Target, an archaeal UPF0147 superfamily protein (possibly a single domain of it): MADNKDLEEKIKQINGQMDMLINDTSVPKNVRGAISEAKEKLNSDGEYTIRVSSAIYNLDSVSNDINLPPQARTMIWGVLSLLESIKEGY

Starting design, a 93-residue minibinder: MSKEEDREDRRRFRRKMKMIRKHVKRAVRGVEKMPGMSLEEKLAVAKLVEKRLARARREARRLKIPELRKEALKEYRKQKKKAIKALKRLFAQ

Predicted complex (target, then binder):
Amino acid sequence: MADNKDLEEKIKQINGQMDMLINDTSVPKNVRGAISEAKEKLNSDGEYTIRVSSAIYNLDSVSNDINLPPQARTMIWGVLSLLESIKEGY
Amino acid sequence: MSKEEDREDRRRFRRKMKMIRKHVKRAVRGVEKMPGMSLEEKLAVAKLVEKRLARARREARRLKIPELRKEALKEYRKQKKKAIKALKRLFAQ
Repeated sequence: MADNKDLEEKIKQINGQMDMLINDTSVPKNVRGAISEAKEKLNSDGEYTIRVSSAIYNLDSVSNDINLPPQARTMIWGVLSLLESIKEGY
Repeated sequence: MSKEEDREDRRRFRRKMKMIRKHVKRAVRGVEKMPGMSLEEKLAVAKLVEKRLARARREARRLKIPELRKEALKEYRKQKKKAIKALKRLFAQ
């Protein structure tokens, strides 16, 4: 029997990290917008794999932006790693 | 096996190959464009590359057509070599 509690904890962690980035004014506005879209996709209705893939796509689009502060880039890559681990388990 | 499943497997294969190549390319370009990355950044991108390579290997192993599976695993090993080389350069900075 799969442990859905672990999945819910990972999504909660991801949402929290995305919220920190969305509210971080040192992050460029276009990047904060892409993260907001990723959060919307992750928390939308539908199949988990589609939601996670959509969030990854949005975050990938901005992850290599040279104007990102190092801490923000590290956090974006961390979020991407957590999203990849969710797809791994399912 | 039906021709429709075979065509879908080939499309899935091409998308996976493109995704694998894209992730390695992004890691290399990140290194080349951002000299002086912090240790924290280096570790984060290395972990992401590892996760994506692990997924790519698993997806290649799940392909139903043996010839495509073998070809996908060959490409995976090629991309893994490139990823390891890029990561070594990154940590040598």

The site is a mostly helical surface of the target. Trp77 and Leu80 form a hydrophobic patch, with Pro70, Arg73 and Thr74 toward one end and Ser81, Glu84, Lys87 and Glu88 toward the other. The binder lays its helix 2 along this stretch, while its helix 1 reaches target Asp60.

All structures and binding changes here are computed predictions, not measurements. Each variant adds one swap to the reference, meaning the best design so far, and is compared with it.

## V45F

Binder Val45, in helix 2, rests against target Trp77. Should V45F be adopted, the target is predicted to be held more tightly, and this variant becomes the reference.

Phe45 meets the same tryptophan, and binder Lys51 gains a contact with target Ser81. An aromatic ring probably covers more of the broad indole surface than valine can.

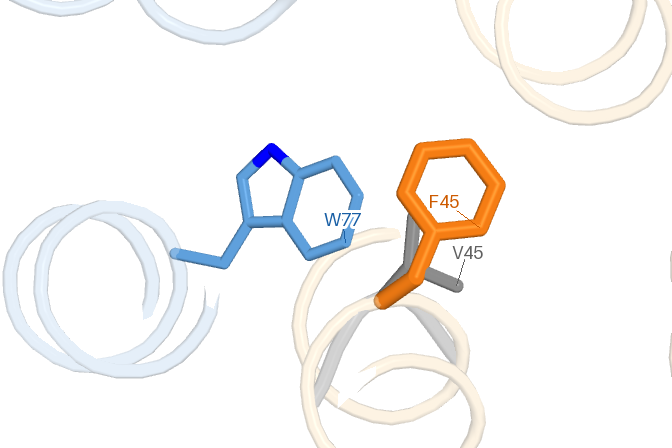
V45F beside target Trp77, with the old side chain in gray, the new one in orange and the target residue in blue. Here and below, any dashes link polar atoms that lie close in one sampled model; the description keeps to bonds found in a majority of the models.

## L48F

Binder Leu48, in helix 2, lies against target Trp77 and Leu80 and makes a backbone hydrogen bond to Ser81. The prediction for L48F is severely impaired binding, so leucine stays.

The variant has no reliable placement on the target. A rigid ring may be too bulky for the space leucine fills, even though both side chains are hydrophobic.

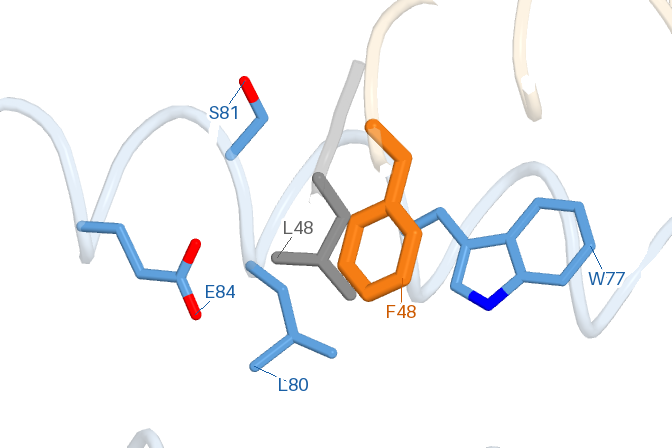
L48F with target Trp77, Leu80, Ser81 and Glu84.

## E41L

Binder Glu41, early in helix 2, touches target Pro70 and forms a salt bridge with Arg73. In the E41L variant, predicted recognition of the target is far poorer than in the reference, and the swap is dropped.

No dependable complex emerges. Leucine could in principle still touch the proline, but it cannot pair with the arginine, which may account for the loss.

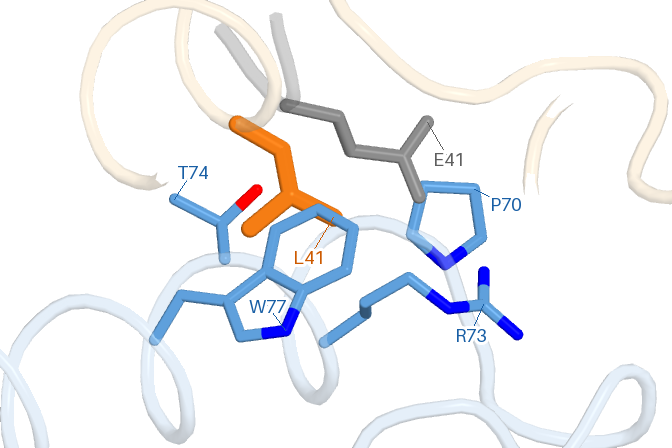
E41L overlaid on the reference pose, with target Pro70, Arg73, Thr74 and Trp77.

## E41D

E41D shortens the same binder glutamate, which contacts target Pro70 and Arg73, while keeping its charge. The computed consequence for complex formation is a large loss, and Glu41 remains.

The bound arrangement is too uncertain to read contacts from. Negative charge alone appears insufficient: glutamate's extra methylene may be needed to reach the arginine while lying against the proline.

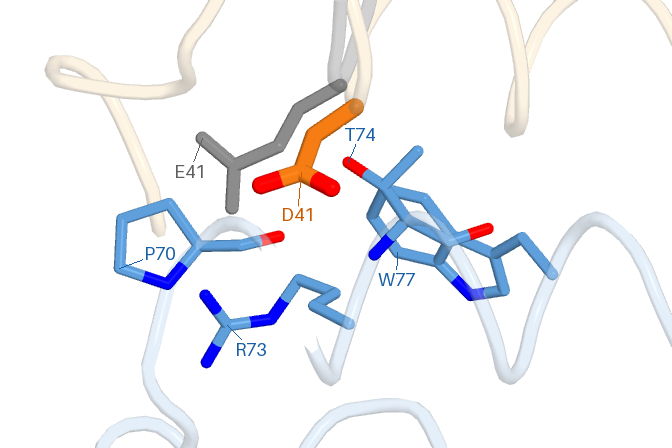
E41D superimposed on the reference pose, near target Pro70, Arg73, Thr74 and Trp77.

## E41R

E41R puts a long, positive side chain where binder Glu41 meets target Pro70 and Arg73. With it installed, the design is expected to be a far inferior binder, and the reference is unchanged.

The variant cannot be positioned with confidence. A plausible reason is that the attraction to target Arg73 is lost and replaced by repulsion.

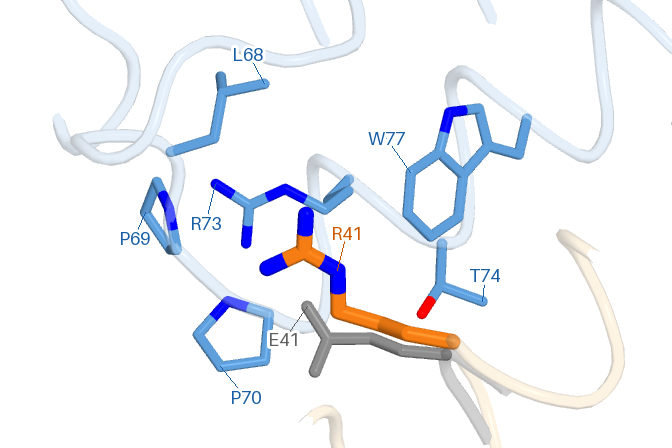
E41R laid onto the reference pose, with target residues including Pro70, Arg73, Thr74 and Trp77.

## E41T

E41T places a small, neutral, polar residue at the binder position facing target Pro70 and Arg73. This swap is predicted to strongly disfavor binding and is not kept.

Again there is no trustworthy bound structure. Threonine has neither the reach nor the charge of glutamate, and the leucine, aspartate, arginine and threonine results together suggest that the position needs both.

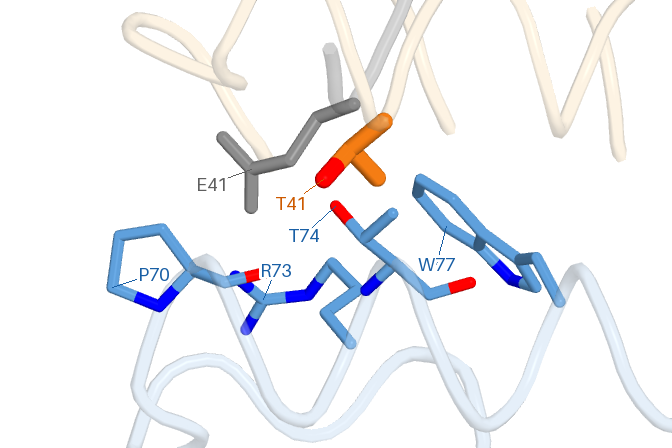
E41T overlaid on the reference pose, beside target Pro70, Arg73, Thr74 and Trp77.

## A44Y

Binder Ala44, in helix 2, sits against target Thr74 and Trp77. Should A44Y be adopted, the target is expected to be held much more weakly, so alanine is retained.

The prediction settles on no clear binding mode. Alanine's methyl group probably lets the two helices approach closely, leaving too little room for a tyrosine ring.

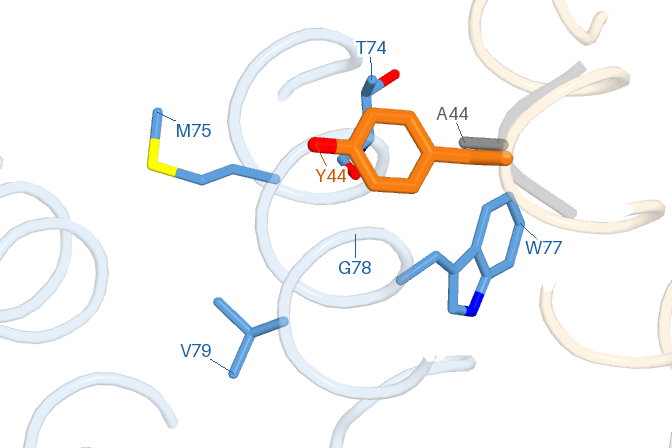
A44Y laid onto the reference pose, with target Thr74, Met75, Trp77, Gly78 and Val79.

## R58N

Binder Arg58, in helix 2, pairs with target Glu88 in the starting design but has no consistent partner in the current reference. Modelling R58N gives greatly impaired binding, and Arg58 stays.

No reliable complex is obtained, and the reference's contacts do not explain so large an effect. Longer-range attraction to the acidic end of the site is one possibility.

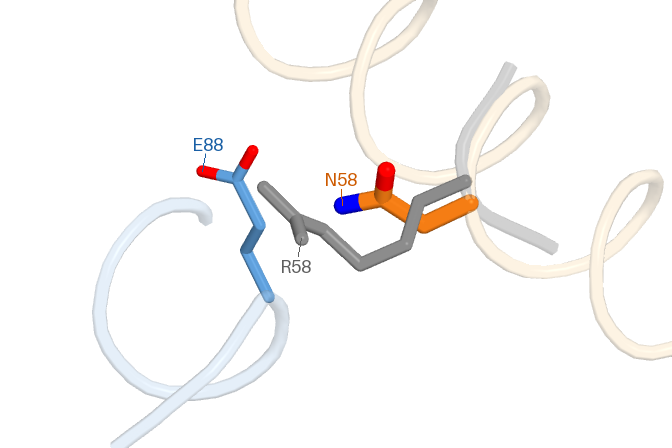
R58N superimposed on the reference pose, with target Glu88.

## E40Y

Binder Glu40, near the start of helix 2, leans on target Thr74. In the E40Y variant, modelled recognition of the target falls far below that of the reference, so the swap is discarded.

The variant's position on the target is uncertain. Tyrosine may be too bulky here, or the helix may miss an acidic residue near its N-terminus, where negative charge is generally stabilizing.

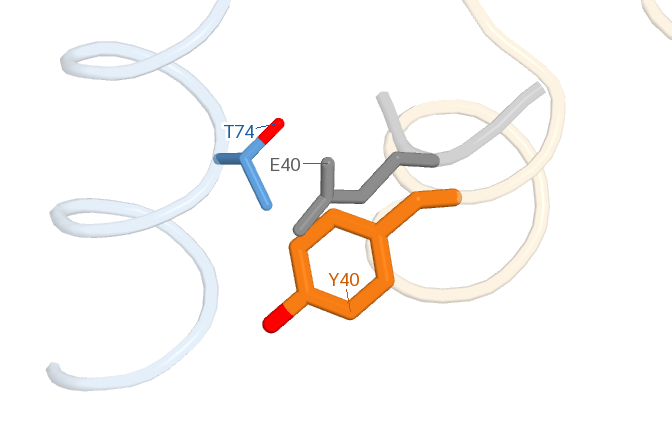
E40Y next to target Thr74.

## K33L

Binder Lys33, in helix 1, only grazes target Ile66. The predicted consequence of K33L for complex formation is a loss, and lysine is kept.

Leu33 makes the same marginal contact, so the added hydrophobic surface apparently finds little to cover. The contacts do not show why the result is worse.

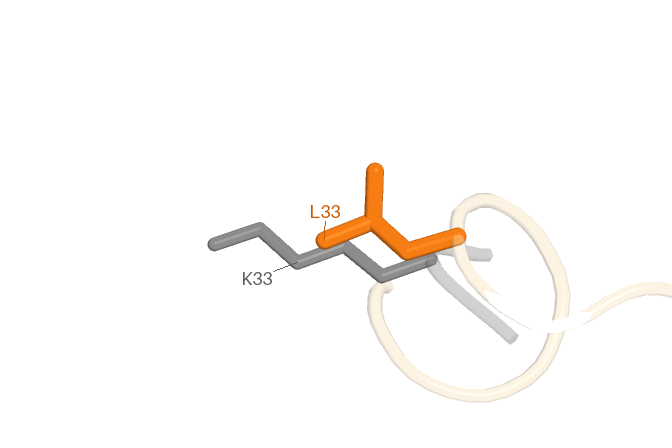
K33L, with no target residue near enough to be drawn.

## G30T

Binder Gly30, in helix 1, has no persistent contact with the target. With G30T installed, the design is predicted to be a superior binder. It becomes the reference, carrying V45F and G30T.

Thr30 hydrogen-bonds to target Asn64 and touches Trp77, while binder Glu41 gains a backbone hydrogen bond to target Thr74. Threonine seems to fill a gap beside the tryptophan, offering a methyl group for packing and a hydroxyl for a polar neighbor.

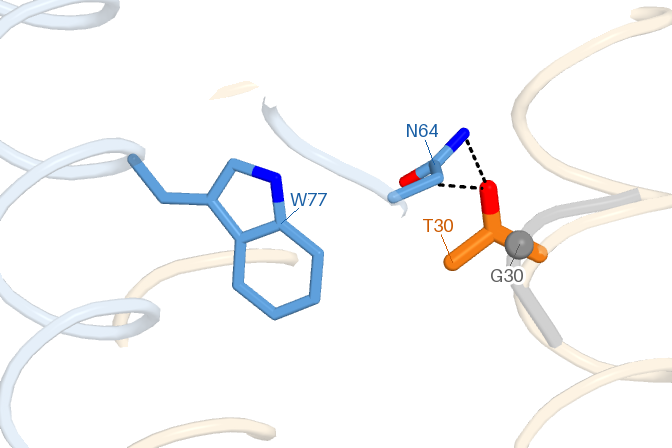
G30T with target Asn64 and Trp77.

## F45I

Binder Phe45 lies against target Trp77, and F45I replaces its ring with a branched aliphatic group. This swap within the binding region is computed to disfavor binding, so Phe45 stays.

Ile45 still reaches the tryptophan. Binder Arg26 gains a hydrogen bond to the backbone of target Asp60, and binder Met34 meets target Ile66, but these additions do not compensate. Both valine and isoleucine trail phenylalanine, suggesting that a larger, flatter side chain suits this position.

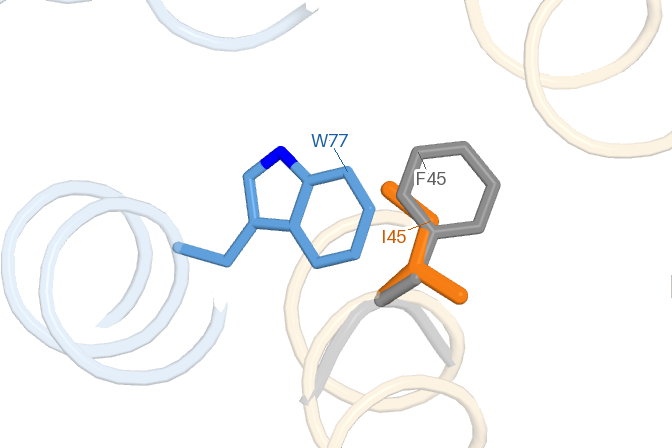
F45I beside target Trp77.

## K51A

Binder Lys51, in helix 2, contacts target Ser81 in the reference. Should K51A be adopted, a tighter hold on the target is predicted. The swap joins V45F and G30T in the new reference.

Ala51 keeps the serine contact. Binder Arg55 gains a salt bridge with target Glu88 and is no longer close to the like charge of target Lys87. Binder Arg58 now touches that lysine and hydrogen-bonds to the backbone of target Glu84. Meanwhile, binder Met34 loses contact with target Asn64, and binder Glu41 loses its backbone hydrogen bond to target Thr74. Trimming a long, positive side chain probably lets the nearby arginines settle more favorably.

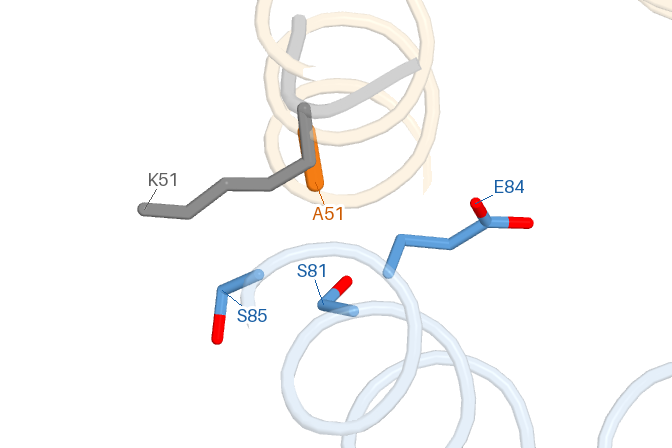
K51A with target Ser81, Glu84 and Ser85.

## K47Q

Binder Lys47, in helix 2, just brushes target Ser81. The prediction for K47Q is essentially unaltered binding, and the reference keeps lysine.

Gln47 sits more fully against the serine. This modest contact seems to add little, or else it offsets whatever the positive charge contributes.

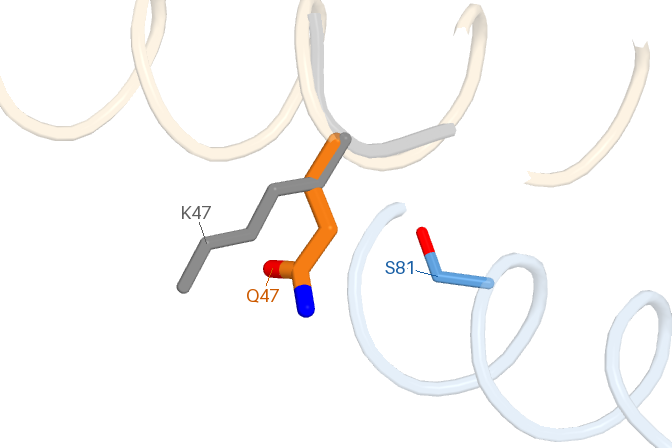
K47Q next to target Ser81.

## R55K

Binder Arg55, in helix 2, forms salt bridges with target Glu84 and Glu88. In the R55K variant, predicted recognition is about equal to that of the reference, so Arg55 remains.

Lys55 lies along target Glu84 and keeps that salt bridge, without the one to Glu88. A positive charge paired with Glu84 may be enough at this position.

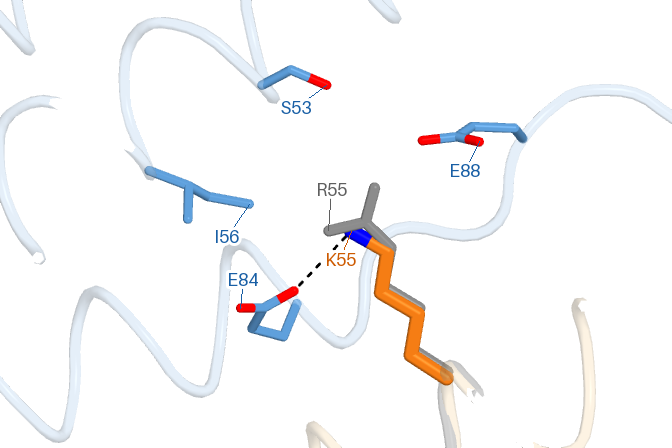
R55K with target Ser53, Ile56, Glu84 and Glu88.

## L48W

L48W enlarges binder Leu48, which contacts target Trp77 and Leu80 and has a backbone hydrogen bond to Ser81. The modelled consequence for complex formation is a large loss, and leucine stays.

Trp48 preserves those contacts and also reaches target Glu84, while binder Ala51 shifts from target Ser81 to Glu84. Salt bridges are lost between binder Arg52 and target Asp60 and between binder Arg55 and target Glu88, and Arg55 now presses against the positive target Lys87. As with phenylalanine, excess bulk is the likely problem, here apparently disturbing the surrounding charge pairs.

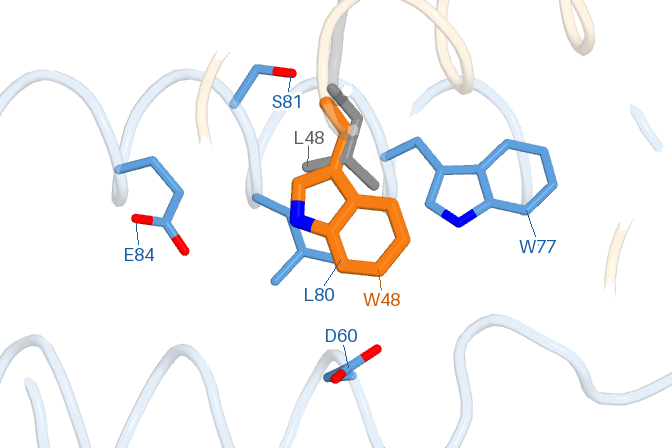
L48W among target Asp60, Trp77, Leu80, Ser81 and Glu84.

## R62I

Binder Arg62, in helix 2, rests on target Tyr90 and hydrogen-bonds to its backbone. With R62I installed, the design is expected to be a roughly equivalent binder, and the swap is not carried forward.

Ile62 touches the tyrosine without the hydrogen bond. That bond, at the very end of the target chain, may be worth little, or hydrophobic contact may make up for it.

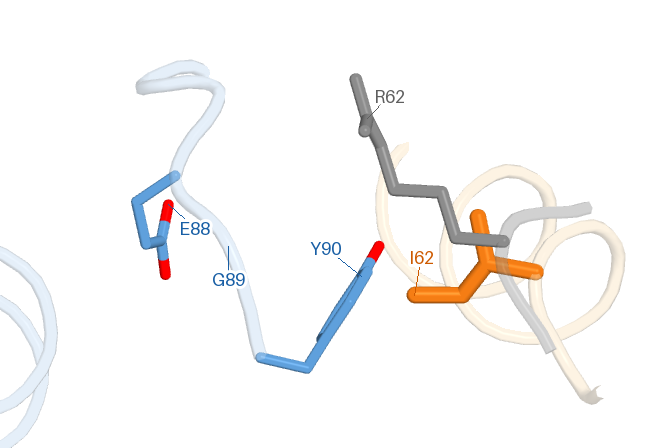
R62I with target Glu88, Gly89 and Tyr90.

## R12E

Binder Arg12, in helix 1, has no lasting contact with the target, and R12E reverses its charge. The swap has a roughly neutral influence on predicted binding, so the reference stands.

Glu12 likewise finds no steady partner, which is consistent with a position outside the working interface.

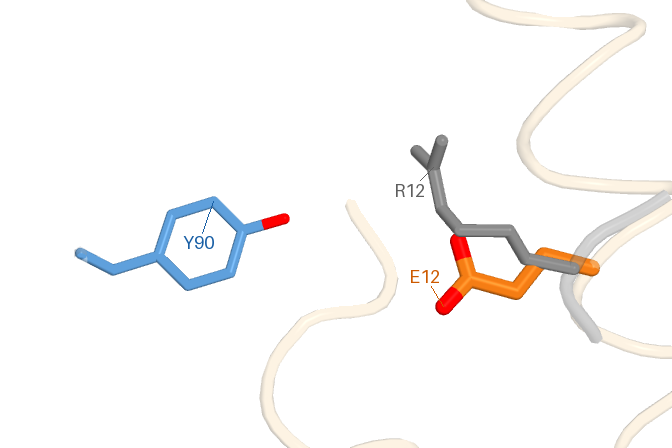
R12E with target Tyr90.

## The best design and what the target wants

The best design combines G30T, V45F and K51A. Its interface is modelled with confidence, and its predicted binding is far better than that of the starting design.

Final sequence: MSKEEDREDRRRFRRKMKMIRKHVKRAVRTVEKMPGMSLEEKLAFAKLVEARLARARREARRLKIPELRKEALKEYRKQKKKAIKALKRLFAQ

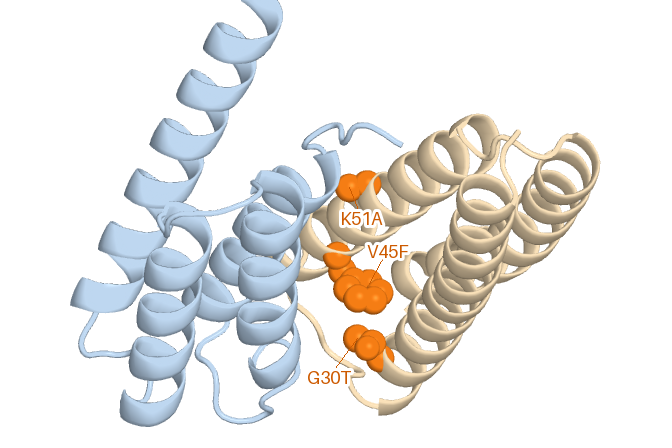
The whole final complex, with the target in pale blue, the binder in pale orange and the side chains changed by G30T, V45F and K51A as orange spheres.

The predictions favor a binder that surrounds target Trp77 with carefully sized side chains: an aromatic ring at binder position 45, a small alanine at 44, leucine at 48 and threonine at 30, with Met37 also touching the tryptophan. Aromatic bulk helps at 45, but the rings tried at 44 and 48 are strongly disfavored.

Around this core, the predictions favor complementary charges. Binder position 41 appears to need both the length and the charge of glutamate to pair with target Arg73. Binder Arg26, Arg52 and Arg55 engage the acidic group of target Asp60, Glu84 and Glu88, although Arg26 and Arg52 are not tested by any swap. Lysine serves about as well as arginine at binder position 55, while alanine is preferred to lysine at 51.

Binder positions 12, 47 and 62 tolerate the swaps tried, but sparse contact does not guarantee freedom to change. The predictions favor keeping binder Lys33, Glu40 and Arg58 over their tested replacements, along with preserving Glu41 and avoiding large rings at 44 and 48.